# A nanobody and its variants against an HD domain-containing protein

The starting design was a 119-residue nanobody (VHH) modelled against an HD domain-containing protein from unclassified Caudoviricetes. All structures and binding effects described here are computational predictions, not experimental observations.

Target sequence: MIRDITKPYRNKKIGHYIRSGDISCCITGSNHNVVNHHLIGHGYSAIGTKVDDWAQMALTHDLHQELHGKGWKAFEDKYGRTQKSMVAETMGLLHAMDVIDLNIIDLEHGTPDWLVEEMEKLTHD

Starting nanobody: QWQLVESGGGLVQAGGSLRLSCTASGFAVGSNYMGWYRQTAGNEREWVAFIQPTGVLLYADSVKGRFTISRDNAKNTVYLQMNSLKPEDTAVYYCATLRPRRLEFTMYWGQGTPVTVSS

This is the structural model for those sequences.
């Protein structure tokens, strides 16, 4: 018997839309040379596990290179932003722009509690 | 008790201008994603302009160079300045924000303000 394996959420539109230049870098606010970056660490890079495509953030090319060169722990410490907060910022924007539907993603694939928690922290009453 | 109230719509000739206003209550516009959307009869709503909490602005290709989104945090109001209006800009315009809550990601909408651009 061949066991079906639950596949991670995949959506090529997310990376494409981030790179199209309409999305601002989470740290600098610039929309110049913005690239997509998949979340690494925080339990997501263990044992060859591929990250779901909703777990992405917008960074300038230079900051993306710095993150990979310095390592994510040092990067997050330097800029005072966690990758989880940047995923939440980017995914909230894409949802508002109707590029994705986070409600459908959550229903069909599940999303971790931290995603909604980080989005709540980014919005204020 | 998040609420959005749009105003400023009306009838205008092609080439004219209108300024839409969206006043929020229950939350601060400066701390939230704020967007303008529009809907023509028989079609889905489409986004038009967006201002991020950071202040960065985004525009749909169809309105770039003609429309400007801005906000006044002291009045808790977001604006859409619409210049060089075309008949295809005729729509009901909606102001909206995203309110994330546990187990759902809900867009909150105003009631809309109609804009008619005559040729």
């Amino acid at each position: 018997m061949i066991r079906d394996i639950t596949k991670p959420y995949r959506n090529k539109k997310i990376g494409h839309y981030i790179r199209s230049g309409d999305i601002s870098c989470c740290i600098t606010g610039s929309n110049h040379n913005v690239v997509n970056h998949h979340l690494i660490g925080h339990g997501y890079s263990a044992i060859g596990t591929k990250v779901d495509d909703w777990a992405q953030m917008a960074l300038t090319h230079d900051l993306h290179q710095e993150l990979h060169g310095k390592g994510w722990k040092a990067f997050e410490d330097k800029y005072g932003r966690t990758q989880k907060s940047m995923v939440a910022e980017t995914m909230g924007l894409l949802h508002a722009m109707d590029v994705i539907d986070l409600n459908i993603i959550d229903l069909e694939h599940g999303t971790p509690d931290w995603l909604v928690e980080e989005m709540e922290k980014l919005t204020h009453d | 008790q998040w609420q959005l109230v749009e105003s400023g719509g009306g009838l205008v000739q092609a080439g004219g201008s209108l300024r839409l206003s969206c006043t929020a209550s229950g939350f601060a516009v400066g701390s939230n994603y704020m967007g303008w959307y529009r809907q023509t009869a028989g079609n889905e709503r489409e986004w038009v302009a967006f201002i991020q909490p950071t202040g960065v602005l985004l525009y749909a290709d169809s309105v770039k160079g003609r429309f400007t989104i801005s906000r006044d945090n002291a009045k808790n109001t977001v604006y859409l300045q619409m210049n060089s209006l075309k008949p295809e800009d005729t729509a009901v315009y909606y102001c909206a924000t995203l309110r994330p809550r546990r187990l759902e990601f809900t867009m909150y909408w105003g009631q809309g303000t109609p804009v008619t651009v005559s040729s």

Residues are numbered sequentially along each chain, without an antibody numbering scheme.

The nanobody sat on a largely helical surface. Its Tyr33, Trp47, Phe50, Leu58, Leu98 and Met107 covered a mostly nonpolar patch formed by target Gly92, Leu93, His95, Ala96 and Met97. Of the three binding loops, CDR1 met the target's C-terminal tail, CDR2 reached the loop around target Ser24, and CDR3 lay against target Met119 and its acidic neighbours.

## 1. Arg102Asn + Leu103Arg

The CDR3 mutant Arg102Asn + Leu103Arg ranked better than the start and became the parent sequence, the basis for further mutations. Binder Arg102 had formed salt bridges with target Asp113 and Glu117, whereas asparagine only grazed the surface. In exchange, binder position 103 went from having no steady partner to pairing with target Asp106 and Asp113 and hydrogen bonding to the Thr111 backbone. The positive charge was probably better placed there, although neither mutation was tested alone.

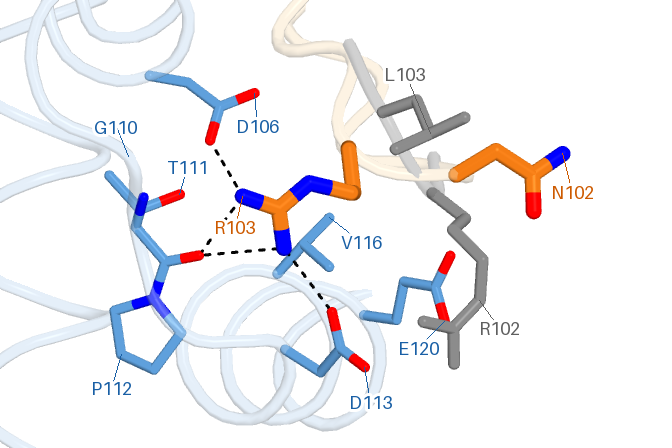
Leu103Arg and Arg102Asn near target Asp106, Thr111, Asp113 and Glu120, with old side chains gray, new ones orange and target residues blue. The close-ups each come from a single predicted structure, whose polar contacts are dashed; only those that persist from model to model count as bonds in the text.

## 2. Leu98Lys + Phe105Arg

Leu98Lys + Phe105Arg was predicted to destabilize the complex severely and was dropped. Binder Leu98 had rested on target Gly92 and His95, and binder Phe105 among target His95, Leu102, Val116 and Met119. The mutant could not be positioned reliably, plausibly because burying charges in these largely nonpolar sites means stripping away their water.

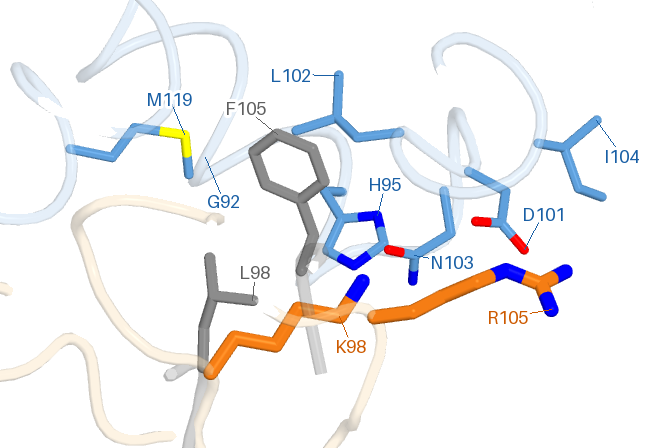
Phe105Arg and Leu98Lys laid onto the parent's pose, near target Gly92, His95, Leu102 and Met119.

## 3. Ser31Pro

Ser31Pro left predicted affinity essentially unchanged, and the parent sequence stayed. Proline lay against target His124 as serine had, suggesting that this CDR1 contact did not need a hydroxyl. Elsewhere, binder Lys64 lost its salt bridge to target Asp22 without evident cost.

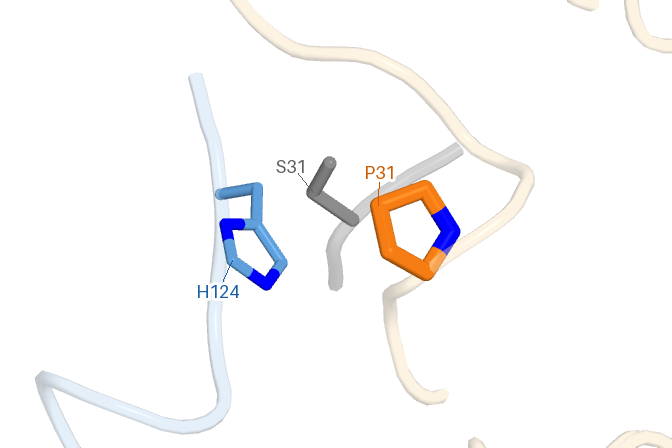
Ser31Pro beside target His124.

## 4. Asn32Thr + Arg103Tyr

Asn32Thr + Arg103Tyr ranked level with the parent sequence and was not kept. In CDR1, threonine still touched target Thr123 but lacked asparagine's hydrogen bond to the His124 backbone. Tyrosine traded arginine's salt bridges for packing against target Asp113 and Val116, which may have compensated for the missing charge.

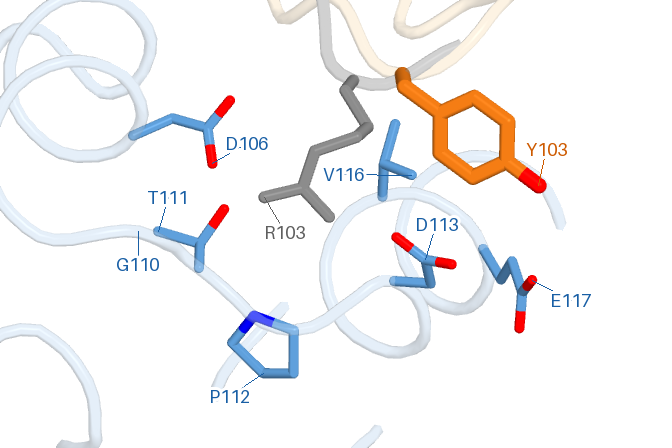
Arg103Tyr with target Asp106, Asp113 and Val116.

## 5. Arg101Leu

Arg101Leu made no appreciable difference in silico, so arginine remained. Both side chains merely skimmed target Val116 and Glu120, which probably explains the tolerance at this CDR3 position. New hydrogen bonds from binder Thr54 to target Glu89 and binder Arg103 to target Thr111 brought no net gain.

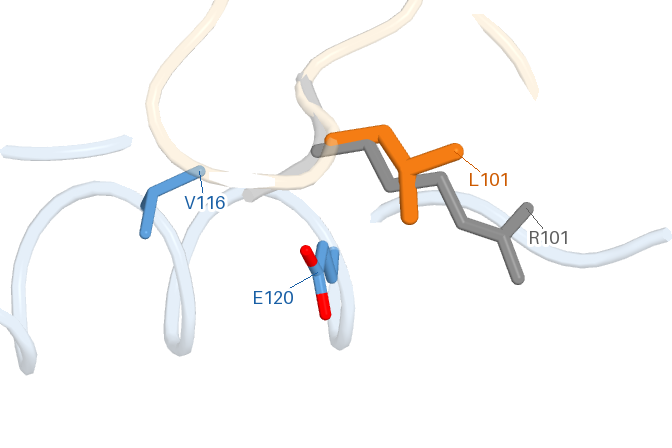
Arg101Leu near target Val116 and Glu120.

## 6. Asn32Val + Arg103Phe

Predicted affinity was far lower for Asn32Val + Arg103Phe, which was discarded. No dependable binding mode emerged. The parent residues had made polar contacts with target His124, Asp106 and Asp113. Threonine and tyrosine, similar in shape to the new residues, had been tolerated in mutant 4, so a polar group may be needed at one or both positions.

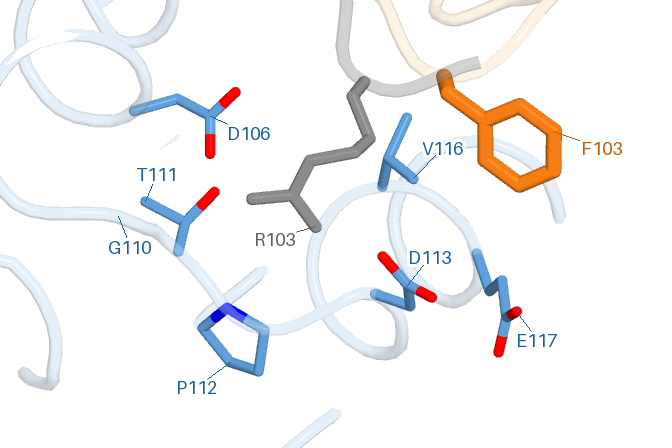
Arg103Phe with target Asp106, Thr111 and Asp113.

## 7. Thr54Ile + Arg103Gly

Thr54Ile + Arg103Gly underperformed in silico and was set aside. Binder position 54, in CDR2, remained peripheral, brushing target Cys26 instead of Glu89. Glycine gave up the salt bridges to target Asp106 and Asp113 with no side chain to pack in their place, making it the likelier cause. Binder Tyr33 and Gln52 also lost their respective contacts with target Gly92 and Leu93.

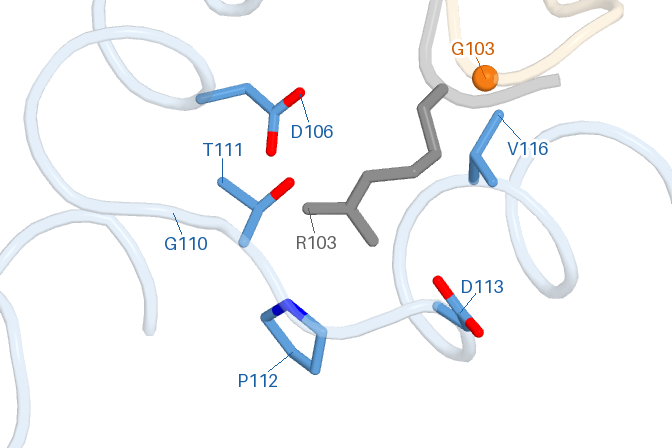
Arg103Gly near target Asp106, Asp113 and Val116.

## 8. Leu98Thr + Arg103Ile

Leu98Thr + Arg103Ile ranked far worse, leaving the parent sequence in place. Its placement was too uncertain to read contacts from. Threonine may have covered target Gly92 and His95 less well than leucine, and isoleucine could not replace arginine's pairing with the target aspartates, but these effects could not be separated.

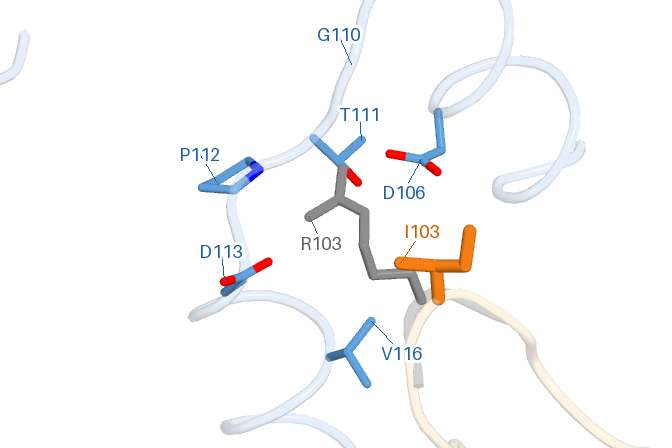
Arg103Ile beside target Asp106, Thr111 and Asp113.

## 9. Leu58Phe + Arg103Thr

With Leu58Phe + Arg103Thr, predicted affinity was lower, and neither mutation was retained. In CDR2, leucine had touched target Asp22, Ile23, Leu93 and Met97, while the bulkier phenylalanine kept only Asp22 and Met97. Threonine scarcely reached target Asp106 and made none of arginine's salt bridges. Either loss could have contributed.

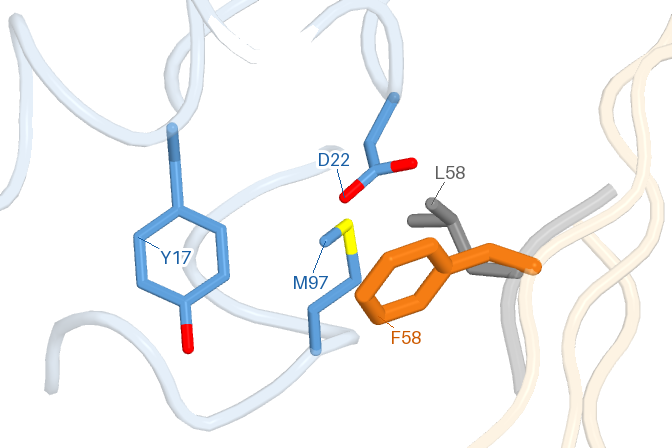
Leu58Phe near target Tyr17, Asp22 and Met97, with the old binder laid onto the new pose.

## 10. Pro53Tyr + Leu98Gln

Pro53Tyr + Leu98Gln was predicted to destabilize the complex and went no further. Binder Pro53, in CDR2, had leaned on target Leu122, and binder Leu98 on target Gly92 and His95. As with the other polar replacements of Leu98, the pose was unreliable. This suggested a need for a nonpolar side chain there, though a second mutation was always present.

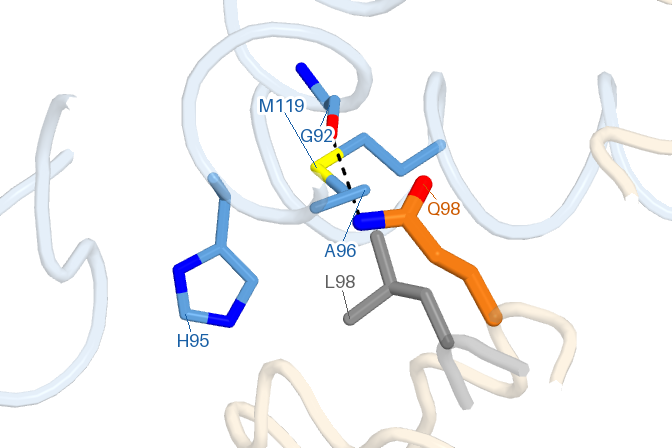
Leu98Gln with target Gly92, His95, Ala96 and Met119.

## 11. Pro100Val

Pro100Val outperformed the parent sequence in silico by a wide margin and replaced it. Valine preserved this CDR3 position's packing against target Met119, Glu120 and Thr123 and added a backbone hydrogen bond to Thr123. Proline restricts the backbone and has no amide hydrogen, so replacing it may have let the loop settle more favorably.

Nearby, binder Arg99 gained a salt bridge to target Asp125, and binder Trp2 reached target His124. Contacts from binder Lys64 to target Asp22 and binder Phe105 to target Val116 were lost.

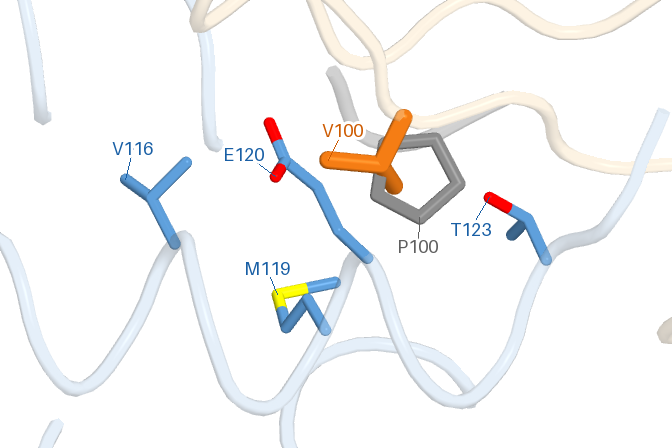
Pro100Val beside target Met119, Glu120 and Thr123.

## 12. Asn102Glu + Phe105Gln

Asn102Glu + Phe105Gln had much lower predicted affinity and was rejected. Glutamine kept the backbone hydrogen bonds to target His95 and Asn103 and most of phenylalanine's packing partners, but set a polar amide against target Leu102 and Met119. Glutamate, like asparagine, hardly contacted target Glu120, yet brought negative charge to an acidic surface. Either chemical mismatch could have been responsible.

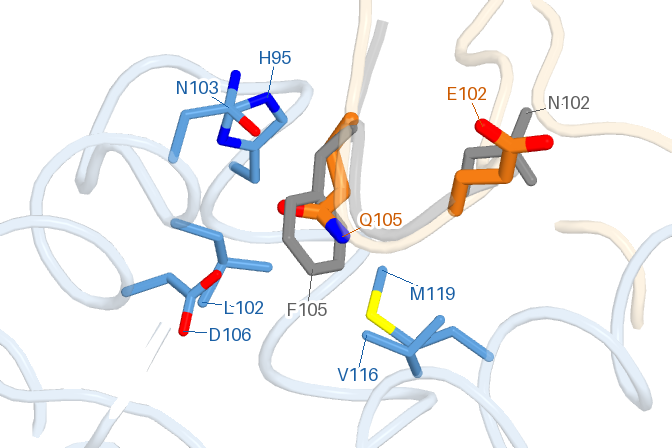
Phe105Gln and Asn102Glu with target His95, Leu102, Asn103 and Met119.

## 13. Phe50Ser + Phe105Leu

Phe50Ser + Phe105Leu ranked about the same as the parent sequence, which was retained. In CDR2, serine gave up phenylalanine's contacts with target Leu93, Ala96 and Met97, and the contacts did not explain why this was tolerated. Leucine still lay against target His95, Leu102 and Met119, suggesting that binder position 105 needed hydrophobic bulk more than an aromatic ring.

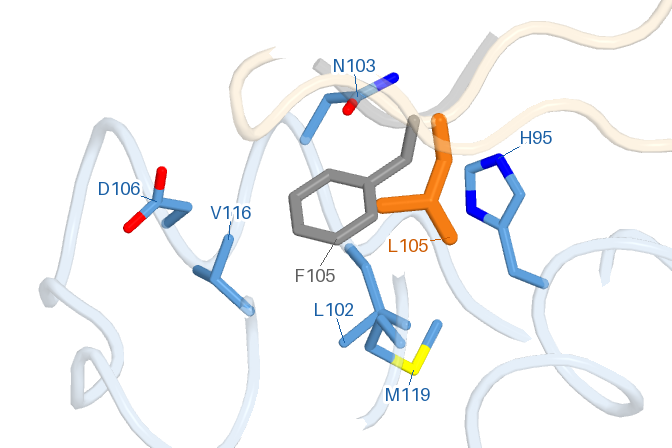
Phe105Leu among target His95, Leu102, Asn103 and Met119.

## 14. Tyr33Leu + Leu58Asn

Tyr33Leu + Leu58Asn was predicted to stabilize the complex, and both mutations entered the parent sequence. Binder Leu33 kept tyrosine's contact with target Leu93. Where binder Leu58 had only packed, asparagine hydrogen bonded to the side chain and backbone of target Ser24 while lying against Leu93 and Met97. Its amide appeared to suit this border between a polar loop and a nonpolar helix face. Binder Gln52 and Thr54 also gained hydrogen bonds to target Glu89, and the benefit could not be assigned to either mutation alone.

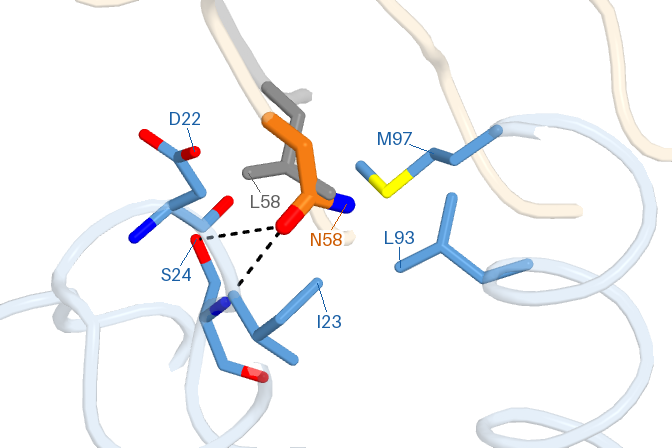
Leu58Asn with target Ser24, Leu93 and Met97.

## 15. Val100Ile

Val100Ile was neutral in silico and was not adopted. Isoleucine covered target Met119, Glu120 and Thr123 as valine had, but without the backbone hydrogen bond to Thr123. That bond alone was therefore unlikely to explain valine's advantage over proline, although a new one from binder Asn32 to target Thr123 may have compensated.

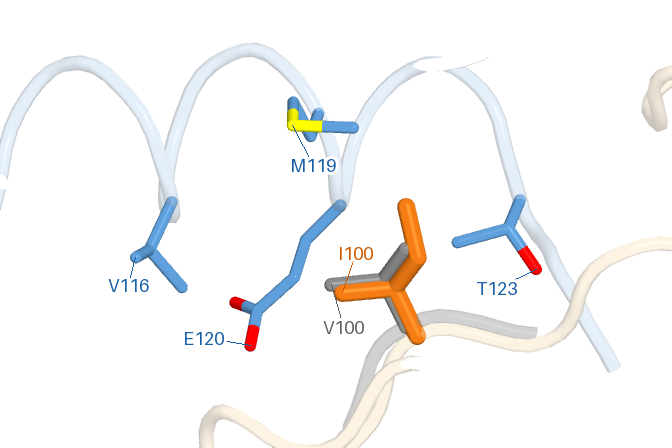
Val100Ile near target Met119, Glu120 and Thr123.

## 16. Gln52Trp + Val100Ile

Gln52Trp + Val100Ile ranked worse, so the parent sequence stood. Since Val100Ile alone had been neutral, the CDR2 tryptophan was the probable cause. It spread over target Glu89, Leu93 and Leu122 but forfeited glutamine's hydrogen bond to the Glu89 backbone. Binder Leu33, Pro53 and Thr54 lost contacts with that same patch, as though the large ring had crowded them out.

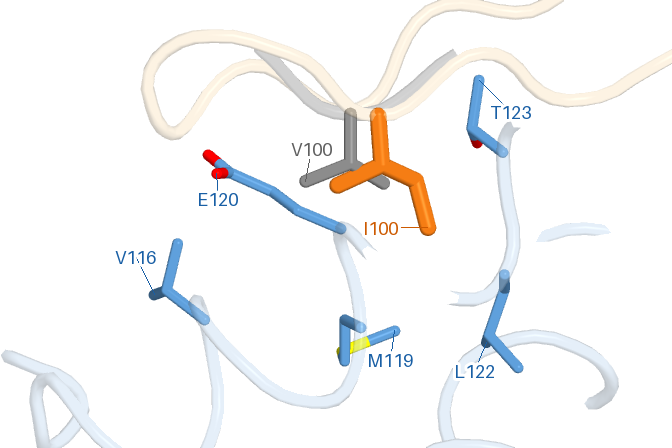
Val100Ile with target Met119, Glu120, Leu122 and Thr123.

## 17. Phe50Ile + Arg99Ser

Predicted affinity held roughly steady with Phe50Ile + Arg99Ser, which was not carried forward. Isoleucine maintained phenylalanine's contacts with target Leu93, Ala96 and Met97. Serine lost arginine's salt bridge to target Asp125, and binder Val100 lost its backbone hydrogen bond to target Thr123, suggesting that neither link to the tail was essential.

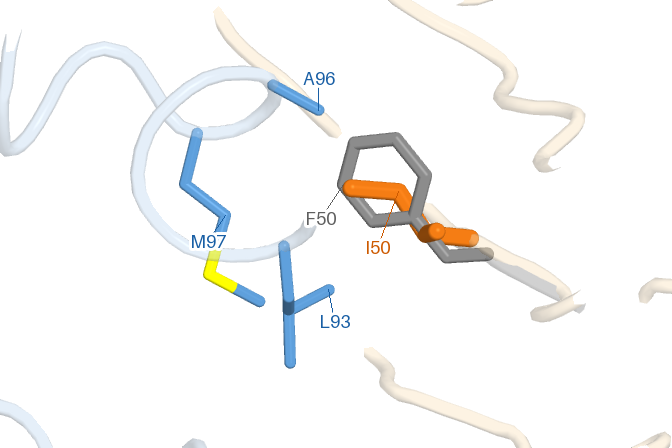
Phe50Ile beside target Leu93, Ala96 and Met97.

## The best-ranked design

Mutant 14 was the best overall, carrying Tyr33Leu + Leu58Asn + Pro100Val + Arg102Asn + Leu103Arg. It ranked far better than the start, and its interface was predicted with confidence.

Final sequence: QWQLVESGGGLVQAGGSLRLSCTASGFAVGSNLMGWYRQTAGNEREWVAFIQPTGVLNYADSVKGRFTISRDNAKNTVYLQMNSLKPEDTAVYYCATLRVRNREFTMYWGQGTPVTVSS

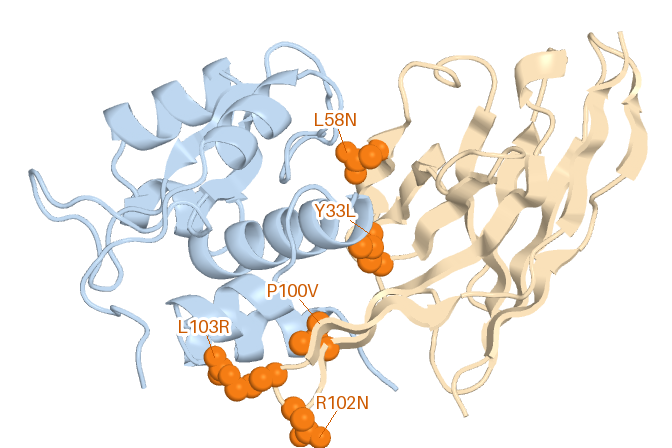
The whole final complex, with the target pale blue, the binder pale orange and side chains that differ from the start as orange spheres.

## What this target wants from a binder

The predictions favored a CDR3 that laid nonpolar side chains on the target's helices. This meant leucine at binder position 98 over target Gly92 and His95, and phenylalanine or possibly leucine at binder position 105 against target Leu102 and Met119. The clearest single preference was for valine over proline at binder position 100, with isoleucine serving about as well.

Around this core, the favored designs carried binder Arg103 facing target Asp106 and Asp113, binder Asn58 beside target Ser24, and binder Gln52 at target Glu89. Tyrosine was the only replacement for Arg103 seen in a mutant that held its rank. Binder positions 31, 50, 99 and 101 tolerated the substitutions tried.

Mostly on the evidence of paired mutations, the predictions argued against polar or charged residues at binder positions 98 and 105, small or purely nonpolar ones at 103, tryptophan at 52, and possibly negative charge at 102.